The target was haemolysin XhlA from Candidatus Kentron sp. TC.

Target sequence: MRTDPHREITQLRTDTDRRFKKVDQRFERMDKRFEQLRADMNQRLEQLYRAINTQTWKMIGGIGLIAVLGRLIERIRTLSGATWDRERNPMPVSIE

Starting minibinder sequence: SSEALEKVLDSGEKILDKAKNSKNKSEIFKAIKKVLNAILDGLKELADEDPELAEKLLDLFEKPFEKIIKKAKKASS

This is the structural model for those sequences.
């Protein structure tokens, strides 16, 4: 079987097209994932808001939910490598 | 490269600090929703520059959200 130069060039172009298509599909998957998560998140938060009563609110404590979000922010900073200079400011002591 | 995300995290932290002094259910849920949506916006912007990091952070984002929902559902039983 002989090697055909035209076949070699066609394979190279096919490989290049496959890589561009792969990048496009990754971007579309990410965008779709963001929008699906956003829609799901907002819908479930709205359902939770309607379902939760005052007694349940007292049991959960709004601060507990805020604390979970605070930990999320901290984890994102750590993983992204974002710098946060807070070593000598242990807490917001001022109420305002 | 991650300047936009850092600004979102700073803003989110301020919103949460204000909300932790509130006793109003509506204000707390508004703050939570606002912060979560802002973080998603920041991650989407990061994805233009660093899609692998944005994907990792999005994976990190999903677990705390599920934890929030699970906690609230458990207490509402």
């Amino acid at each position: 079987m002989r090697t055909d130069p035209h076949r070699e060039i066609t394979q190279l172009r096919t490989d290049t097209d496959r890589r561009f298509k792969k990048v496009d599909q990754r971007f579309e998957r990410m965008d779709k994932r963001f929008e699906q998560l956003r829609a799901d998140m907002n819908q479930r938060l709205e359902q939770l808001y309607r379902a939760i009563n005052t007694q349940t609110w007292k049991m959960i404590g709004g601060i507990g939910l805020i604390a979970v979000l605070g930990r999320l922010i901290e984890r994102i900073r750590t993983l992204s490598g974002a710098t946060w200079d807070r070593e000598r400011n242990p807490m917001p002591v001022s109420i305002e | 490269s991650s300047e936009a995300l850092e600004k979102v995290l700073d803003s989110g932290e301020k919103i949460l600090d204000k909300a932790k002094n509130s006793k109003n259910k509506s204000e707390i849920f508004k703050a939570i929703k606002k912060v979560l949506n802002a973080i998603l916006d920041g991650l989407k912007e990061l994805a233009d520059e660093d899609p692998e990091l944005a994907e990792k952070l999005l994976d990190l984002f999903e677990k705390p959200f599920e934890k929030i929902i699970k906690k609230a559902k458990k207490a509402s039983s």

All structures and binding effects described here were computed, and only experiments could confirm them.

## Candidate 1: D17Q

The first mutation replaced Asp17, a residue in the binder's first helix that had no steady contact with the target. Predicted binding of the variant was on par with that of the starting design. Gln17 found no lasting partner either, so removing the charge probably mattered little here. The starting design remained the parent, the best design so far and the basis for the next candidate.

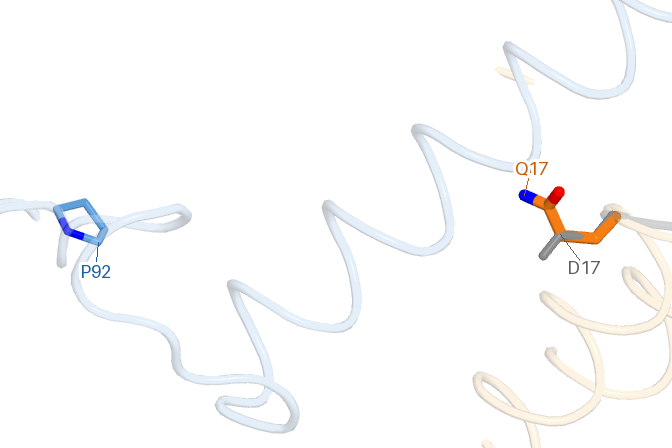
D17Q near target Pro92, with the old side chain in gray, the new one in orange and the target in blue. Dashes in these pictures mark polar contacts in a single prediction; the text goes by what most predictions agree on, which may be fewer bonds.

## Candidate 2: L58I

Binder Leu58, in helix 3, packed against target Arg33, Phe34 and Leu37. The model indicated that L58I strengthened the interface. Ile58 kept Phe34 and Leu37 but left Arg33, while at the far end binder Lys25 gained contacts with target Thr54 and Trp57. Isoleucine is similarly hydrophobic but branches nearer the backbone, which may have seated the helix better on this nonpolar patch. The variant became the parent.

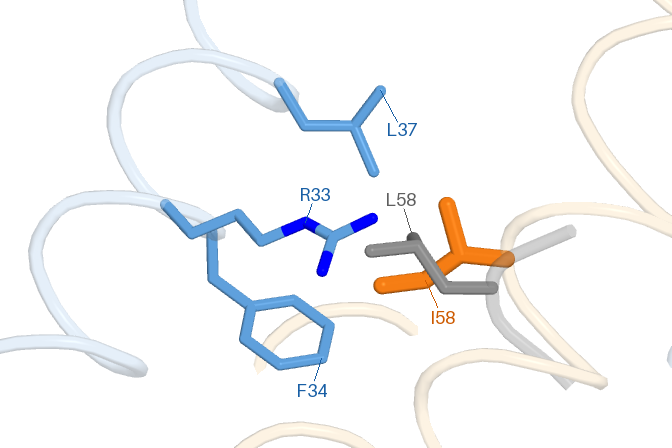
L58I beside target Arg33, Phe34 and Leu37, with the old binder laid onto the new pose.

## Candidate 3: L5V, S26L and F29Y

Binder Leu5, in helix 1, rested on target Ile76. In helix 2, Ser26 only grazed target Tyr49, and Phe29 lay against target Leu45, Glu46, Tyr49 and Trp57. Together, the three mutations had no appreciable effect on predicted binding. Val5 scarcely reached Ile76, Leu26 stayed marginal, and Tyr29 kept the partners of phenylalanine. Preserving the aromatic ring probably preserved that packing. The parent was retained.

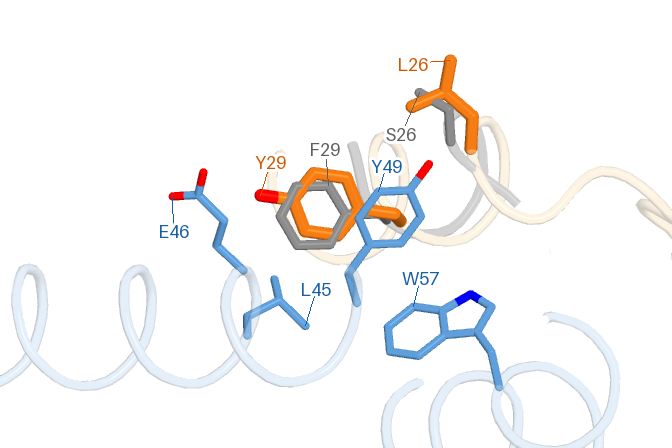
F29Y and S26L with target Leu45, Glu46, Tyr49 and Trp57.

## Candidate 4: L9F, L46N and E62I

Binder Leu9, in helix 1, fitted against target Ile73, Ile76 and Arg77. Leu46 in helix 2 brushed target Ser80, and Glu62 in helix 3 lay on target Leu37 and Met41. The variant was predicted to be a far worse binder than the parent and was discarded. It could not be placed reliably on the target, so its contacts offered no explanation. Crowding by Phe9 or a loss of helix stability from Asn46 was conceivable, but no mutation could be singled out.

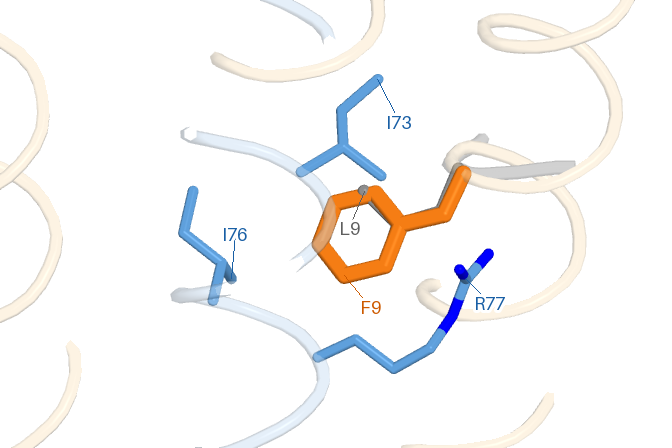
L9F with target Ile73, Ile76 and Arg77.

## Candidate 5: I69F

Binder Ile69, in helix 3, packed against target Leu48. Compared with the parent, the I69F variant was expected to bind more weakly. The ring reached target Arg44 and Leu45 as well as Leu48, but binder Ile39, Leu43 and Ile58 lost touch with target Leu72, Ile76 and Leu37, respectively. The bulkier residue may have shifted the helices, gaining local contact at the expense of the overall fit. Ile69 was kept.

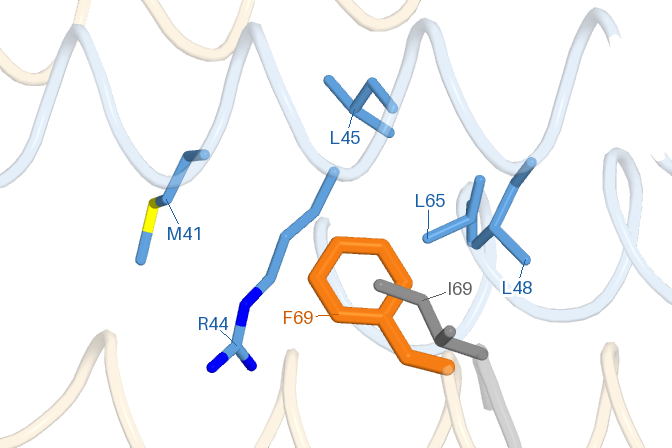
I69F among target Met41, Arg44, Leu45, Leu48 and Leu65.

## Candidate 6: L43V, L53K and E62I

Binder Leu43, in helix 2, bridged target Phe34 and Ile76. In helix 3, Leu53 touched target Leu79, and Glu62 touched target Leu37 and Met41. Predicted affinity for this variant went down. Val43 lost Ile76 and Ile62 lost Met41, although Lys53 stayed on Leu79 and formed hydrogen bonds to its backbone and to target Thr83. The new polar contacts may not have repaid the packing lost by the shorter side chains. None of the mutations was carried forward.

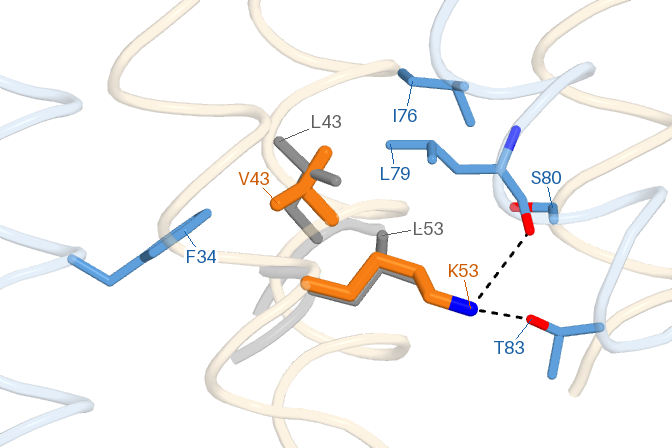
L53K and L43V with target Phe34, Ile76, Leu79, Ser80 and Thr83.

## Candidate 7: K25P

Binder Lys25, near the start of helix 2, packed against target Tyr49, Thr54 and Trp57. It also formed a hydrogen bond to the backbone of Tyr49 and another from its own backbone to Trp57. Computed binding of the K25P variant was stronger than that of the parent.

Pro25 gave up those contacts and settled against target Gln55, Lys58 and Met59, while binder Phe29 moved toward target Gly62 and Leu65. Proline disrupts the middle of a helix but often suits its first turn, so it may have stiffened this end and allowed a closer fit. The variant became the parent.

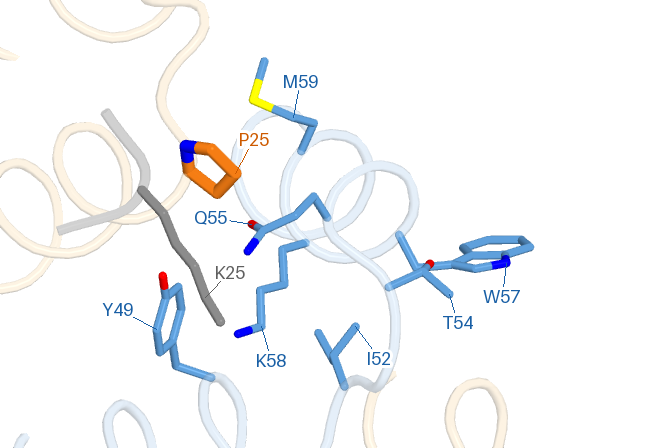
K25P with target Tyr49, Ile52, Thr54, Gln55, Trp57, Lys58 and Met59.

## Candidate 8: L16I

Binder Leu16, in helix 1, lay against target Ile66 and Leu69. According to the model, L16I weakened the interface. Ile16 had the same partners, so the contacts did not readily explain the loss. Isoleucine's lower preference for helices, or its different shape, may have contributed. The swap that had helped at position 58 thus did not transfer, and Leu16 stayed.

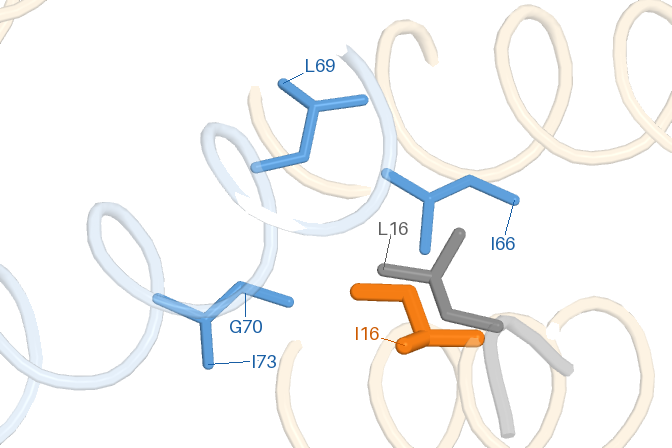
L16I beside target Ile66, Leu69, Gly70 and Ile73.

## Candidate 9: L5R, L53T and K73D

Binder Leu5 packed on target Ile76 and Leu53 on target Ser80, while Lys73, in helix 3, sat near the like charge of target Arg44. This combination weakened predicted binding. Arg5 only skimmed target Ser80 and Trp84, and Thr53 barely met target Leu79 and Thr83. Asp73 removed the like-charge pairing but formed no steady contact. Losing the leucines' packing plausibly outweighed any electrostatic relief, though the effects were not separated. The parent was unchanged.

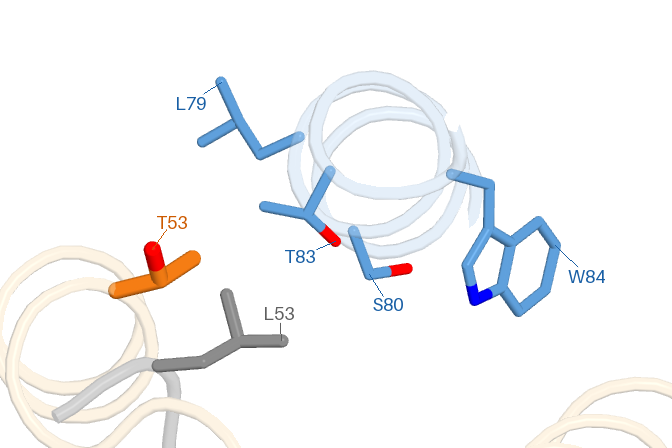
L53T with target Leu79, Ser80, Thr83 and Trp84.

## Candidate 10: G12A, F65Y and I68Q

Binder Gly12, in helix 1, barely met target Ile73. In helix 3, Phe65 packed on target Met41 and Leu45, and Ile68 on target Leu65 and Val68. The variant was modelled as a better binder than the parent.

Tyr65 packed on target Met41 and Leu65 and formed a hydrogen bond to the Met41 backbone. Gln68 kept the partners of isoleucine, added target Gly64 and formed a hydrogen bond to the backbone of target Ile60. Both residues therefore combined nonpolar packing with a polar anchor. Ala12 remained peripheral but may have steadied its helix, and binder Pro25 shifted onto target Thr54 and Trp57. The gain could not be assigned to any one mutation, and all three passed into the new parent.

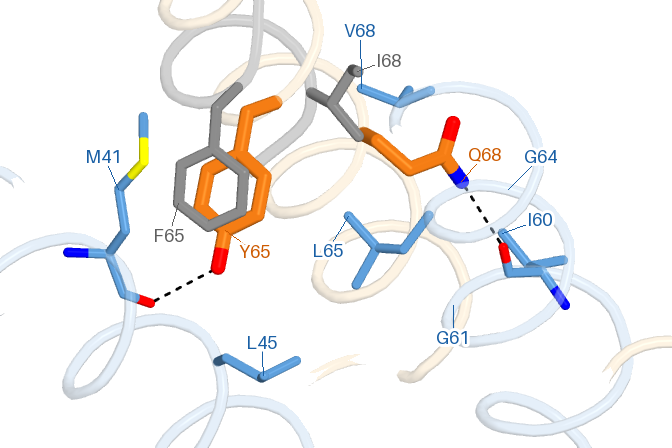
I68Q and F65Y with target Met41, Leu45, Ile60, Gly61, Gly64, Leu65 and Val68.

## Candidate 11: S76L

Binder Ser76, at the end of helix 3, touched Ile52 in a target loop. Set against the parent, the S76L variant was predicted to bind far more weakly. Leu76 reached target Ala51 as well as Ile52, and the contacts alone did not account for so large a drop. Leucine may have been too bulky beside the loop, or less suitable than serine at the helix end. Ser76 was retained.

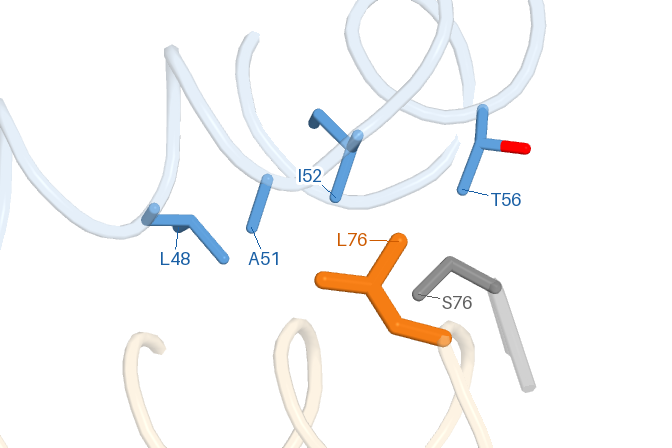
S76L near target Leu48, Ala51, Ile52 and Thr56.

## Candidate 12: E13Q, I39E and E66R

Binder Glu13, in helix 1, packed on target Ile73 and formed a salt bridge with Arg77, despite lying near Glu74. Ile39 in helix 2 packed on target Leu72 and Ile73, and Glu66 in helix 3 paired with target Arg44. Predicted affinity fell sharply with the three mutations.

Gln13 had no steady contact, Glu39 lay against target Leu69, and Arg66 paired with target Asp40 instead. Placing a carboxylate on a hydrophobic surface was probably costly, as was giving up the arginine salt bridges, but their shares were unknown. The candidate was dropped.

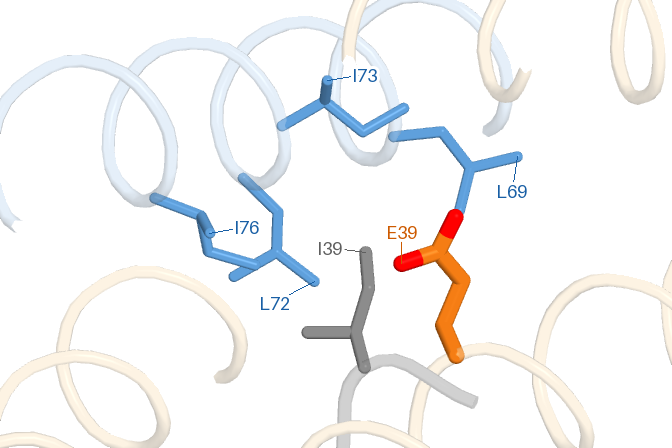
I39E among target Leu69, Leu72, Ile73 and Ile76.

## Candidate 13: Y65W

Binder Tyr65 packed on target Met41 and Leu65 and was hydrogen-bonded to the Met41 backbone. The Y65W variant's computed binding matched that of the parent. Trp65 lost the hydrogen bond but extended its packing to target Leu69, and the two changes may have offset each other. With no clear gain, Tyr65 stayed.

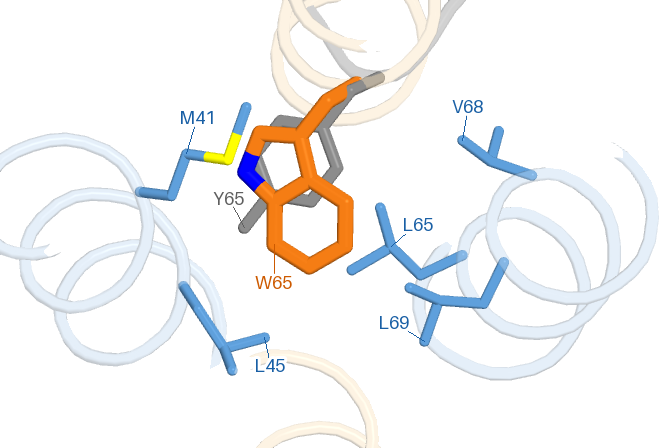
Y65W with target Met41, Leu45, Leu65, Val68 and Leu69.

## Candidate 14: F29I

Binder Phe29 lay against target Leu45, Glu46, Tyr49 and Trp57. In the model, F29I greatly weakened the interface. Ile29 kept Leu45 and Tyr49 but no longer reached Glu46 or Trp57, and new salt bridges from binder Glu52 and Glu55 to target Arg26 did not compensate. Since tyrosine had been tolerated in candidate 3, the site appeared to need a broad aromatic ring rather than hydrophobicity alone. Phe29 was kept.

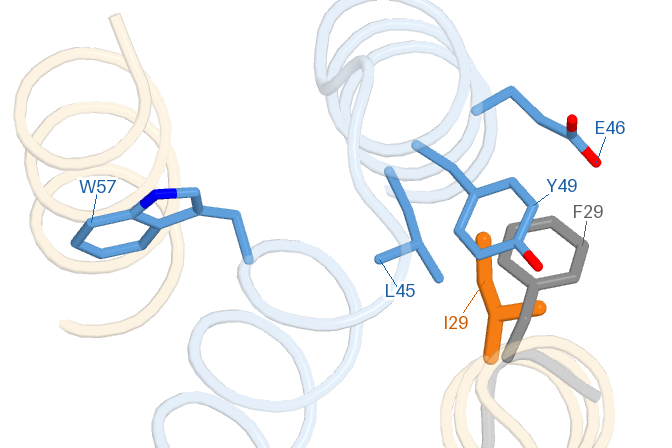
F29I against target Leu45, Glu46, Tyr49 and Trp57.

## Candidate 15: K44L, K56R and A75V

Binder Lys44, in helix 2, packed on target Phe34 and formed salt bridges with Asp31 and Glu35. In helix 3, Lys56 rested on target Leu79, and Ala75 grazed target Thr56 and Ile60. The mutations together reduced predicted binding. Leu44 kept only Phe34, Arg56 had no steady partner, and Val75 packed on Ile60. Loss of the lysine's salt bridges was a likely contributor, though it was not tested alone. The parent stood.

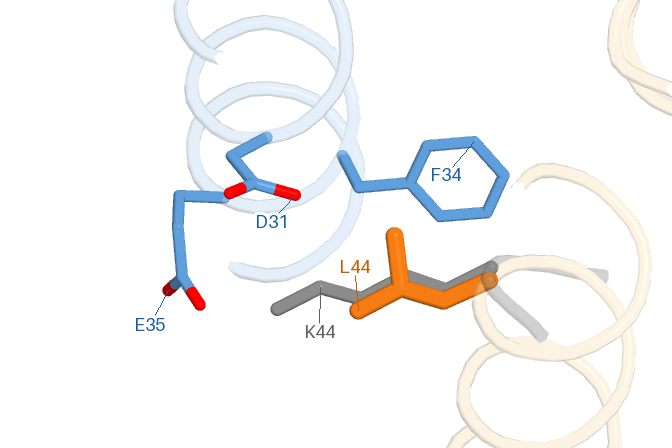
K44L beside target Asp31, Phe34 and Glu35.

## Candidate 16: A47M

Binder Ala47, in helix 2, touched target Phe34. The A47M variant was predicted to be about as good a binder as the parent. Met47 also reached target Met30, but binder Asn37 lost its hydrogen bond to target Arg38. The site seemed to have room for a longer side chain without rewarding it, and the mutation was not adopted.

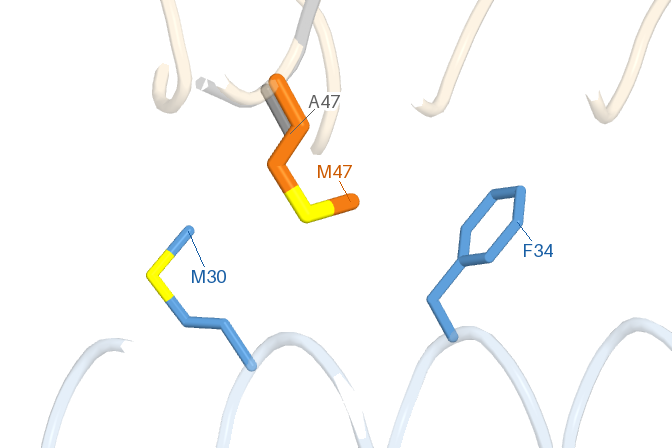
A47M with target Met30 and Phe34.

## Candidate 17: P51R

Binder Pro51, at the start of helix 3, packed against target Arg26. The P51R variant and the parent were expected to bind about equally well. Arg51 only brushed Arg26, suggesting that this peripheral contact contributed little. The parent was retained.

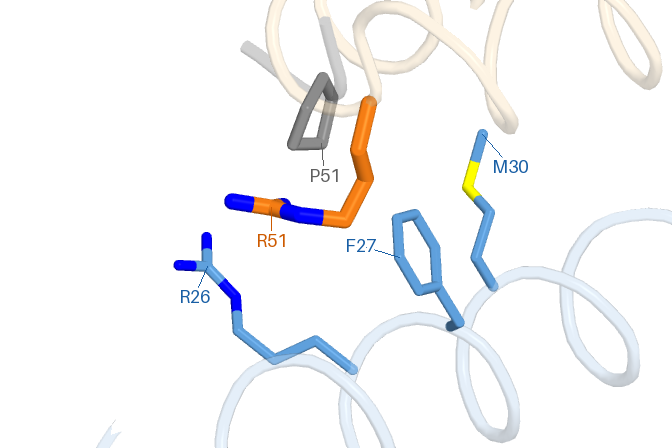
P51R near target Arg26, Phe27 and Met30.

## The final design

The best design was candidate 10, which carried G12A, K25P, L58I, F65Y and I68Q. It was predicted to bind far better than the starting design, with a confidently modelled interface.

Final sequence: SSEALEKVLDSAEKILDKAKNSKNPSEIFKAIKKVLNAILDGLKELADEDPELAEKLIDLFEKPYEKQIKKAKKASS

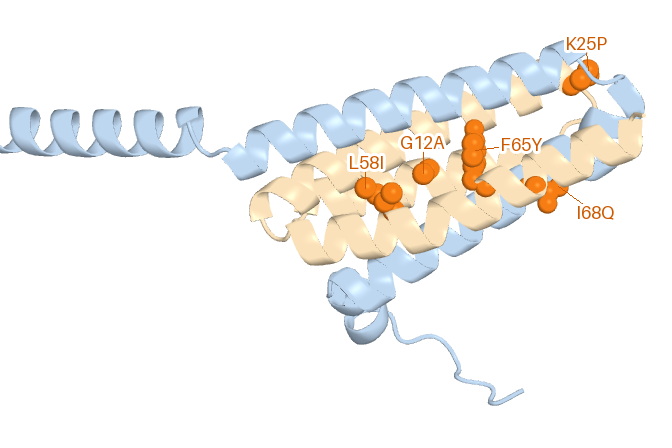
The final complex, with the target in pale blue, the binder in pale orange and the side chains that differ from the start as orange spheres.

## What the target wanted from a binder

The predictions favored a long hydrophobic interface with closely fitted side chains. Binder Leu9, Leu16 and Ile39 covered the target helix from Ile66 to Ile76, Leu43 and Ile58 met target Phe34, and Ile69 met target Leu48. Shape mattered, with isoleucine preferred at 58 and 69 but leucine at 16. Position 29 favored an aromatic ring against target Tyr49 and Trp57, and position 25 favored proline over lysine. Tyrosine or tryptophan suited position 65 beside target Met41, while Gln68 packed and reached the target backbone as part of a successful combination.

Complementary charges bordered this surface: binder Asp10 and Glu13 faced target Arg77, Asp41 faced target Arg38, Glu66 faced target Arg44, and Lys44 faced target Asp31 and Glu35. The predictions argued against added bulk at binder positions 69 and 76 and against losing the ring at 29. Less directly, they disfavored combinations that broke salt bridges, gave up leucine packing or put a charge at 39. Additional contacts alone were no guarantee of better predicted binding.